# Designing a helical minibinder against a bacterial RNA-binding protein

The surface this binder covers is a largely hydrophobic patch of beta strands and an adjoining loop, with some exposed backbone available for hydrogen bonds. It belongs to an RNA-binding protein from the Terrabacteria group, and the sequence may be just one domain. All structures and binding outcomes here are computed, not measured.

Target sequence: MCLATVYIEDDGQREEVMQDVAWIKPESSGLQLINFLGESRLLQARIKSVDLVDGLIVLERMTADLPQNDIQLEEESDGRNDSYI

Starting binder: SKKEEKVKELIEKIKSKISFIKIILQLLKSGQLPKDQKDDMKDYIEKLIDILEEEAKENEEFKEEFEELKEELEELLEEIKKS

This is the structural model for those sequences.
């Protein structure tokens, strides 16, 4: 039986969250994933993509999981694009 | 026979895909999918229907089961079009 395998993606890296997911419930704080045994996880994430052929669902974290401290804005790489040189 | 086992494996695989599509359809109806996924779902379902039609022609003893799966996929396709 092939159910959904769910991954979460951070910075282009995928990590498997749950296999054999039979139900995904939208909640106000994210997505509840429920496998065929009734085990559940709640993730603050949204659907990024679906692979119908391989039965995969890729999530990305919500709410700009970056803390909203002003100091983090100064960590940006200034938006410089090397192709300008 | 080997042919019958391969056909039974195909039937189970398509049943699995139907279950997956039902999960994704719920997400589509609740506005949780990226917009381009709707067309991908329709294209994939149409491909599965084509496979079932071809297999029904080549495997008469499983024709009824293929038709049942095809009807289920056609119903899902209509639900997607309404979404």
């Amino acid at each position: 039986m092939c159910l959904a395998t769910v991954y979460i993606e951070d910075d282009g890296q995928r990590e498997e969250v749950m296999q054999d997911v039979a139900w995904i419930k939208p909640e106000s704080s994210g997505l509840q994933l429920i496998n065929f045994l009734g085990e559940s996880r709640l993730l603050q994430a949204r659907i990024k993509s679906v692979d119908l052929v391989d039965g995969l669902i890729v999530l990305e974290r919500m709410t700009a999981d970056l803390p909203q401290n002003d100091i983090q804005l100064e960590e940006e790489s200034d938006g410089r694009n090397d192709s300008y040189i | 026979s080997k042919k019958e086992e391969k056909v039974k494996e195909l039937i189970e695989k398509i049943k699995s895909k139907i279950s997956f599509i039902k999960i994704i359809l719920q997400l589509l109806k609740s506005g949780q999918l990226p917009k381009d996924q709707k067309d991908d779902m329709k294209d994939y379902i149409e491909k599965l229907i084509d496979i079932l039609e071809e297999e029904a022609k080549e495997n008469e003893e499983f024709k009824e089961e293929f038709e049942e799966l095809k009807e289920e996929l056609e119903e899902l396709l209509e639900e997607i079009k309404k979404s």

The binder's first helix lays Phe20, Ile23, Ile24 and Leu27 across the target's strands, while the following loop and second helix sit alongside. Each design makes one or more swaps in the running best, initially this starting binder.

## The first helix and the target's strands

The first design combines I23T, L27M and P34K. Binder Ile23 rests on target Ala22 and Ile24, binder Leu27 on target Ile24 and Ile47, and Pro34 in the binder's loop grazes target Ile47 and Lys48. Together, the swaps are predicted to weaken binding greatly. No reliable bound arrangement emerges. A small, polar threonine may suit this greasy patch poorly, but any of the swaps could be responsible.

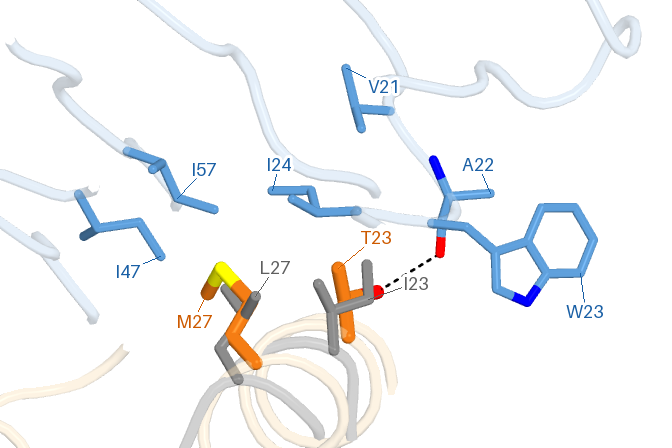
I23T and L27M near target Ala22, Ile24 and Ile47, with old side chains gray, new ones orange and target residues blue. Dashes in these pictures mark polar contacts in a single prediction; the text counts only contacts that most of the models share.

Q26G removes a first-helix side chain that has no lasting contact with the target. Compared with the running best, it is predicted to preserve affinity. Glycine makes no steady contact either, so the glutamine appears dispensable for binding. The swap is not kept.

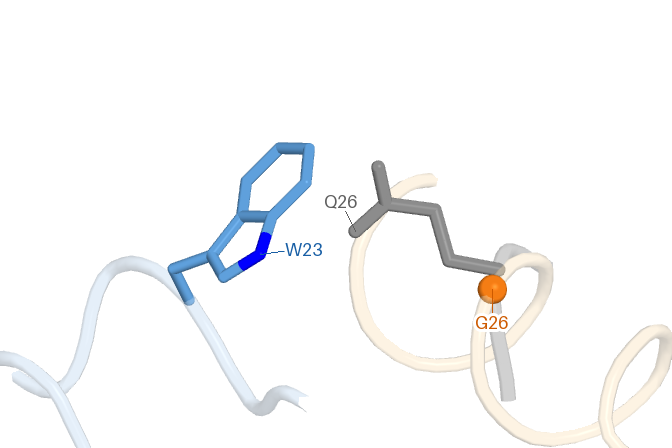
Q26G with target Trp23 nearby.

## Around target Val50 and Ile47

Q37Y changes a second-helix glutamine that lies against target Val50 and hydrogen-bonds to its backbone. The change seems to hurt predicted binding. Tyrosine still touches Val50, but the hydrogen bond is gone. That loss probably outweighs the new contacts of binder Ser30 with target Pro26 and binder Leu33 with target Val50.

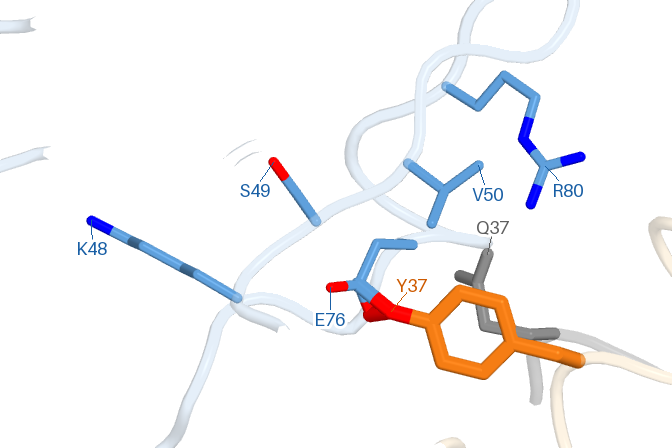
Q37Y near target Lys48, Ser49 and Val50, with the old binder overlaid on the new pose.

Next come F20Y, I24L and Q37H. Binder Phe20 sits among target Ala4, Val50, Leu52, Gly55 and Ile57. Binder Ile24 touches target Val50 and Ile57, and binder Gln37 bonds to the Val50 backbone. The combination weakens modelled binding.

Leucine and histidine retain their predecessors' contacts, and tyrosine adds hydrogen bonds to the backbone of target Asp51 and Leu56. However, the ring leaves target Val50 and Ile57, while binder Met41 and Tyr44 lose target Leu52 and Val53, respectively. The new bonds may not repay the lost hydrophobic packing.

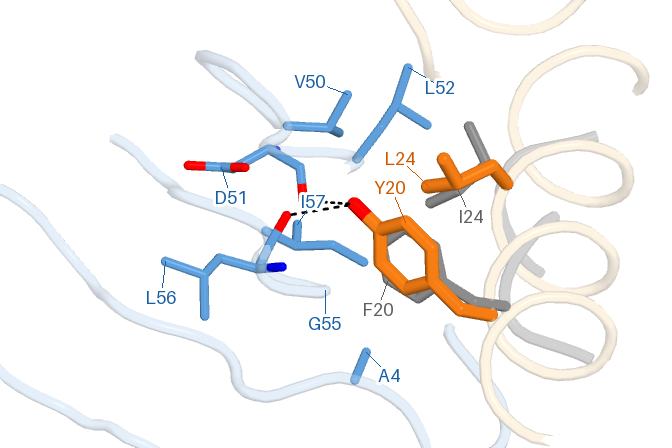
F20Y and I24L among target Ala4, Val50, Asp51, Leu56 and Ile57.

Another design joins F20Y with I24K and D40W. Binder Phe20 and Ile24 both cover target Val50 and Ile57, while Asp40 on the second helix only brushes target Leu52. This set is predicted to reduce affinity sharply, and the binder has no dependable placement. Burying lysine's charge against hydrophobic side chains is a plausible cause, though it is not tested alone.

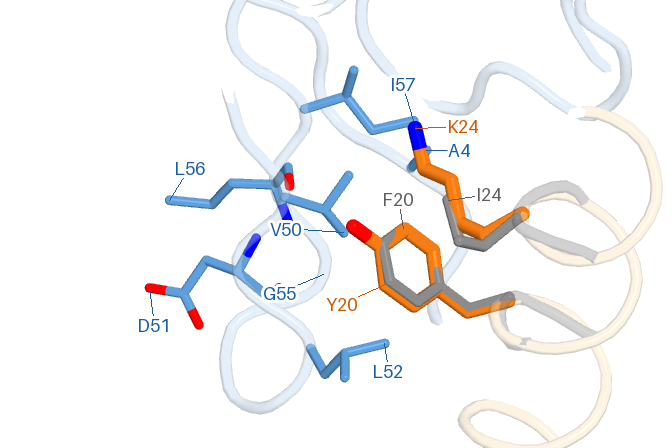
F20Y and I24K overlaid on the earlier pose, near target Val50, Leu52 and Ile57.

L33Q replaces the leucine in the binder's loop that leans on target Ile47. The change seems to hurt predicted binding badly, leaving no convincing complex. Glutamine is similar in size but polar, which suggests that this small hydrophobic contact anchors the loop or helps hold its shape.

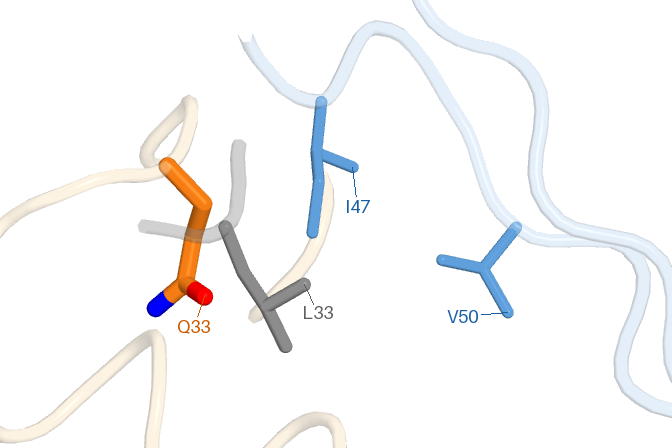
L33Q beside target Ile47 and Val50.

I23V, S30I and Q37W go in together. Binder Ile23 meets target Ala22 and Ile24, binder Ser30 skims target Pro26, and binder Gln37 holds the backbone of target Val50. In the prediction, the swaps weaken binding severely, and the new contacts cannot be trusted. Valine offers less surface and tryptophan may not reproduce glutamine's hydrogen bond, but the effects cannot be separated.

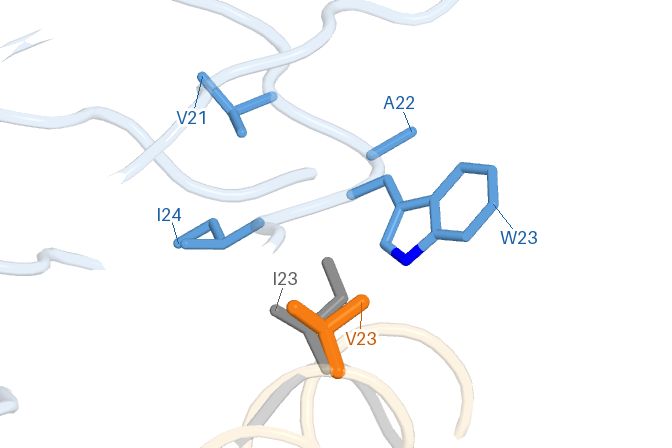
I23V overlaid on the earlier pose, beside target Val21 through Ile24.

The next set is F20Y, I24T and L33V. Binder Phe20 and Ile24 share target Val50 and Ile57, and binder Leu33 covers target Ile47. Affinity is predicted to fall far below that of the running best, with no well-defined binding position. Added polarity on the helix and a shorter side chain in the loop could both loosen the packing.

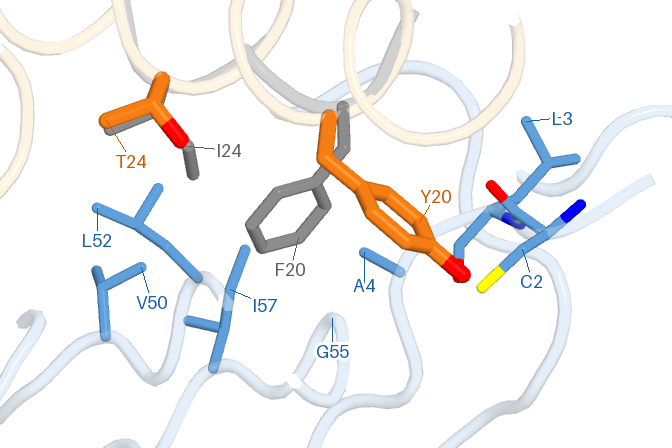
F20Y and I24T overlaid on the earlier pose, near target Ala4, Val50 and Ile57.

F20T, Q37V and Y44F alter both contacting helices. Binder Phe20 fills the space between target Ala4 and Leu52, binder Gln37 bonds to target Val50, and binder Tyr44 lies on target Leu52 and Val53. The combination seems to hurt greatly, with no credible complex predicted. Threonine gives up the ring and valine's side chain cannot hydrogen-bond, so both are suspects.

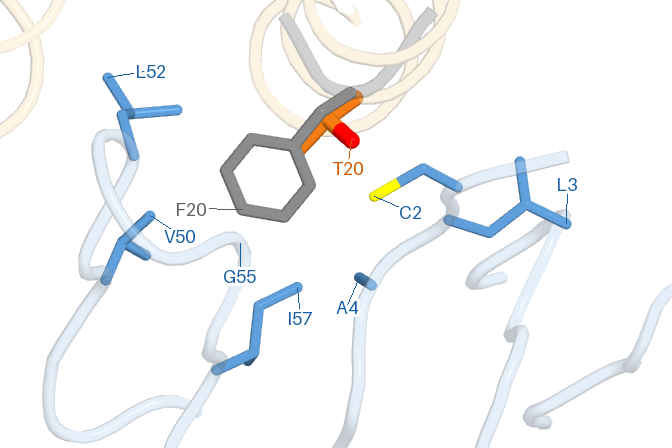
F20T among target Ala4, Val50, Leu52, Gly55 and Ile57.

## Between the strands and the target's Leu52 loop

I23W changes the first-helix isoleucine that contacts target Ala22 and Ile24. The swap strengthens predicted binding, and this design becomes the running best. Tryptophan keeps those partners and also reaches target Cys2, Ala4, Val21, Trp23 and Ile57, although binder Phe20 lets go of Ile57. The broad indole ring probably covers hydrophobic surface that isoleucine leaves exposed.

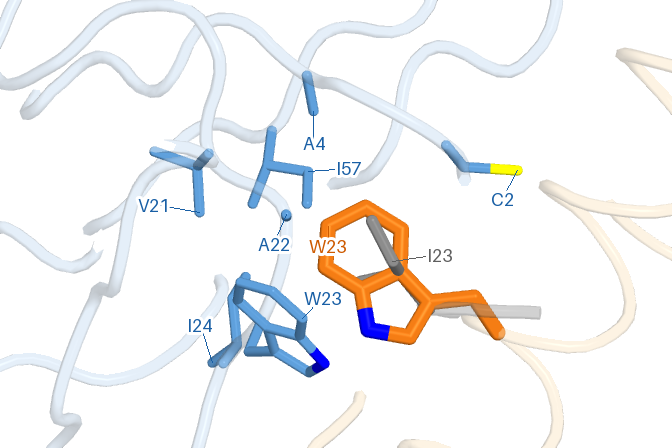
I23W with target Cys2, Ala4, Val21 through Ile24, and Ile57.

On that background, Y44N replaces the second-helix ring lying over target Leu52 and Val53. It is predicted to reduce affinity by a large margin. Asparagine touches only Leu52. Binder Gln37 trades its packing on target Val50 for Ser49, and binder Ile21 picks up target Leu52. A short, polar amide is probably poor cover for this hydrophobic loop.

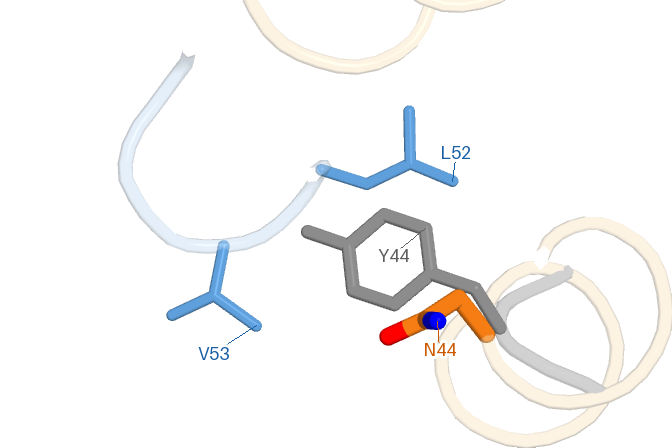
Y44N beside target Leu52 and Val53.

F20P removes the binder ring that now contacts target Cys2, Ala4, Val50, Leu52 and Gly55. The change seems to hurt computed binding. Proline reaches only Cys2, and the binder shifts. Its Trp23 gains a hydrogen bond to the backbone of target Ala22 but leaves target Cys2 and Ala4, and its Lys17 loses a bond to target Val53. Both the missing ring and proline's tendency to distort helices may contribute.

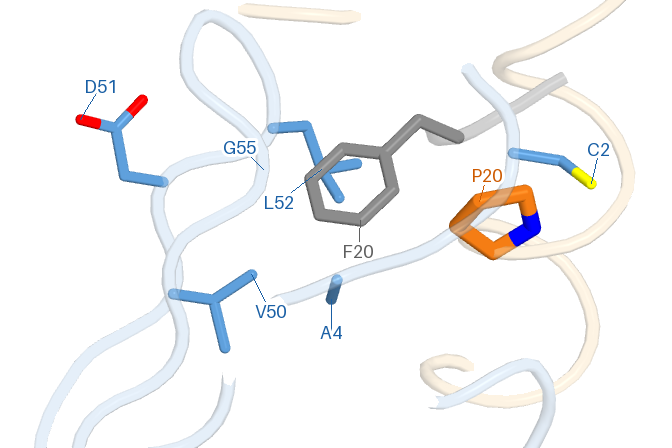
F20P near target Cys2, Ala4, Val50 and Leu52.

I24M changes a binder isoleucine that, in the running best, touches only target Val50. The swap strengthens modelled binding and is carried forward. Methionine spans target Val50 and Ile57, probably because its longer, unbranched chain can bend into the available space. The binder also resettles: its Gln37 gains target Ser49, while its Trp23 leaves target Ile57 and its Leu27 leaves target Ile24.

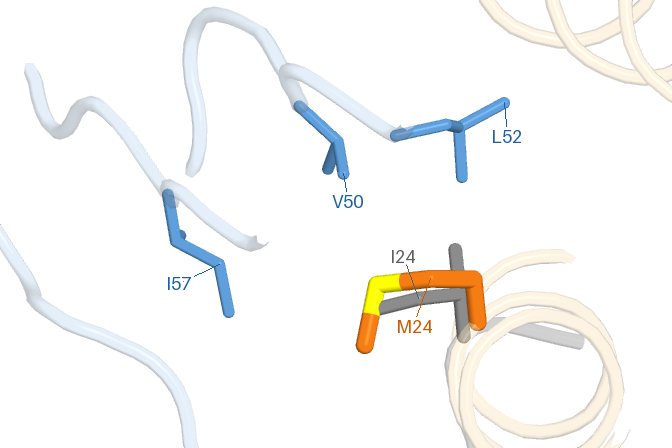
I24M beside target Val50, Leu52 and Ile57.

## The backbone at target Leu52 and Val53

K13Y, K17R and Y44F come as a group. On the first helix, Lys13 hardly reaches target Ile85, and Lys17 hydrogen-bonds to the backbone of target Leu52 and Val53. Binder Tyr44 covers those same loop residues and, in this pose, bonds to the backbone of target Tyr84. The group is predicted to enhance affinity, and all of it enters the running best.

Binder Tyr13 now bonds to the backbone of target Val53, and binder Arg17 to that of target Leu52. Binder Phe44 keeps the hydrophobic contacts without a hydroxyl, and binder Ser19 meets target Cys2 as the pose shifts. The target's loop may be better enclosed, but no single swap can take the credit.

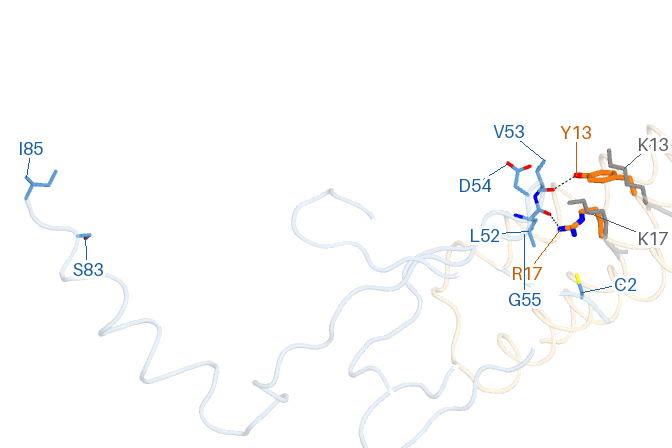
K17R and K13Y around target Leu52, Val53, Asp54 and Ile85.

Y13F removes the hydroxyl through which binder Tyr13 bonds to target Val53. The change seems to do essentially nothing to predicted binding, so tyrosine stays. Phenylalanine rests against Val53 instead, as does binder Arg17, suggesting that packing can stand in for this hydrogen bond.

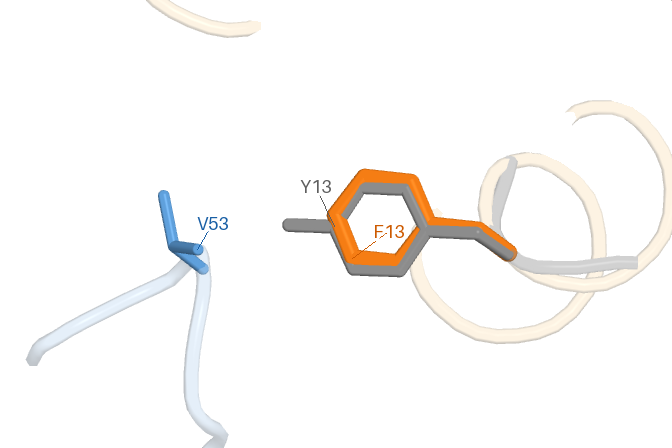
Y13F beside target Val53, with the old binder overlaid on the new pose.

## The middle of the patch and its periphery

M24L replaces the binder methionine spanning target Val50 and Ile57. It weakens predicted binding drastically. Leucine holds only Val50, and its neighbours rearrange. Binder Phe20 loses target Ala4, while binder Trp23 loses target Val21 but gains Ile57 and a backbone bond to Ala22. A shorter, branched chain probably fits less well, though the contacts do not fully explain so large a drop.

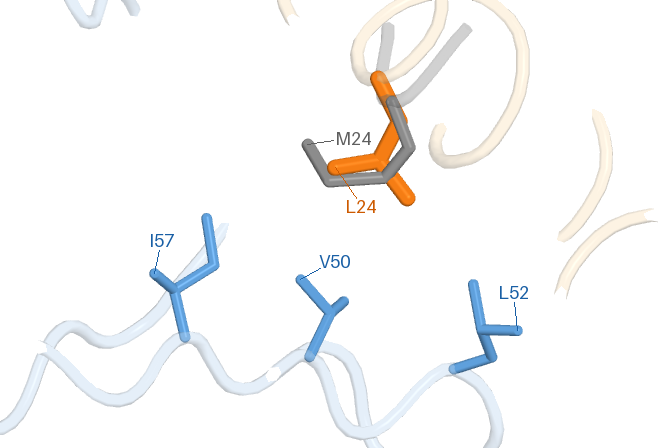
M24L near target Val50, Leu52 and Ile57.

M24Q puts an amide in place of that same methionine over target Val50 and Ile57. Compared with the running best, it is predicted to reduce affinity, though less than leucine does. Glutamine also keeps only Val50. Its flexible chain may mimic methionine's shape, while its polar tip is a poor partner for Ile57.

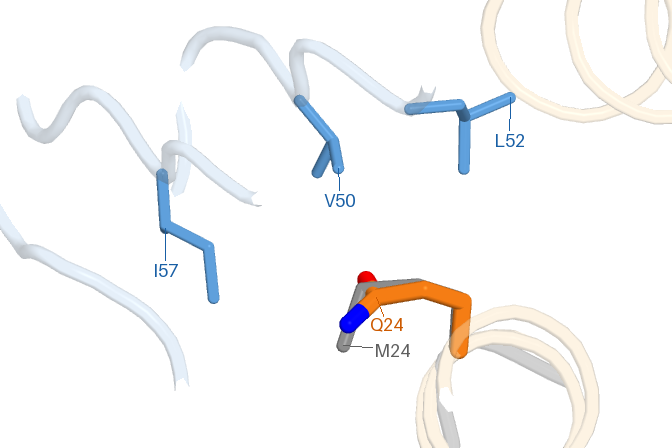
M24Q near target Val50, Leu52 and Ile57.

Y13I exchanges the binder tyrosine bonded to target Val53 for a branched aliphatic residue. The change seems to hurt modelled binding. Isoleucine finds no stable partner, even though binder Arg17 gains contact with Val53. Since phenylalanine is tolerated, the reach of an aromatic ring probably matters more than hydrophobicity alone.

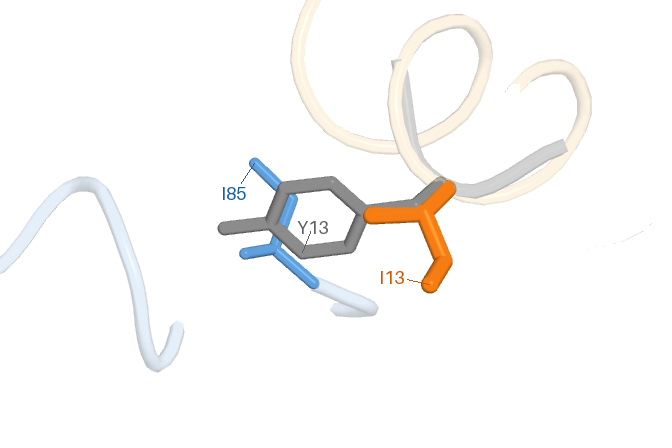
Y13I with target Ile85, the old binder overlaid on the new pose.

E75K reverses a charge on the binder's third helix, where glutamate makes no consistent target contact. The swap leaves predicted binding about unchanged and is not kept. Lysine does not engage the target either, presumably because it is too far away.

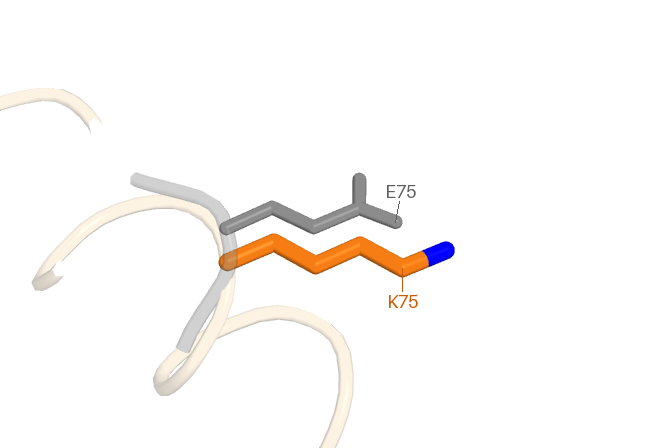
E75K on the binder, with no target residue close enough to draw.

## What this surface wants from a binder

The overall best design carries K13Y, K17R, I23W, I24M and Y44F. It is predicted to bind far better than the starting binder, with a confidently modelled interface.

Final binder: SKKEEKVKELIEYIKSRISFIKWMLQLLKSGQLPKDQKDDMKDFIEKLIDILEEEAKENEEFKEEFEELKEELEELLEEIKKS

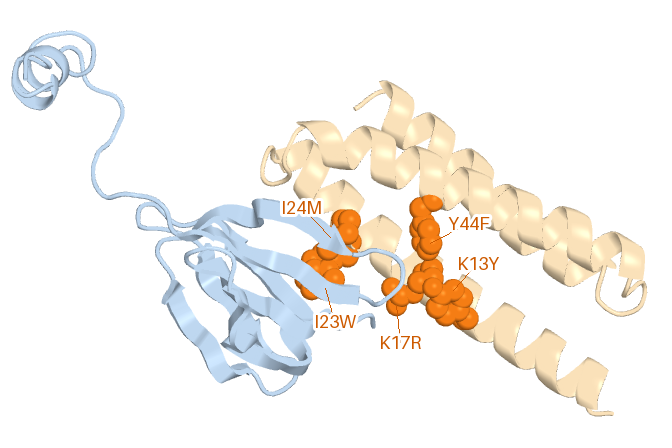
The final complex, with the target pale blue, the binder pale orange and side chains that differ from the start as orange spheres.

The predictions favor large hydrophobic side chains in the middle of the binder's first helix: phenylalanine at 20 between target Ala4 and Leu52, tryptophan at 23 across the strands, and flexible methionine at 24 over target Val50 and Ile57. Each is supported by a single-swap comparison.

Around that center, they favor binder Leu33 against target Ile47, a hydrogen-bonding side chain such as binder Gln37 at the backbone of target Val50, and aromatic rings at binder positions 13 and 44 beside the target's loop. Neither ring appears to need a hydroxyl. Lysine or arginine at binder position 17 can reach that loop's backbone, though arginine's own benefit is untested.

In the binder, the predictions argue against proline at 20, leucine or glutamine in place of Met24, polar amides at 33 and 44, tyrosine at 37 and isoleucine at 13. The swaps tried at the noncontacting positions 26 and 75 offer no predicted gain.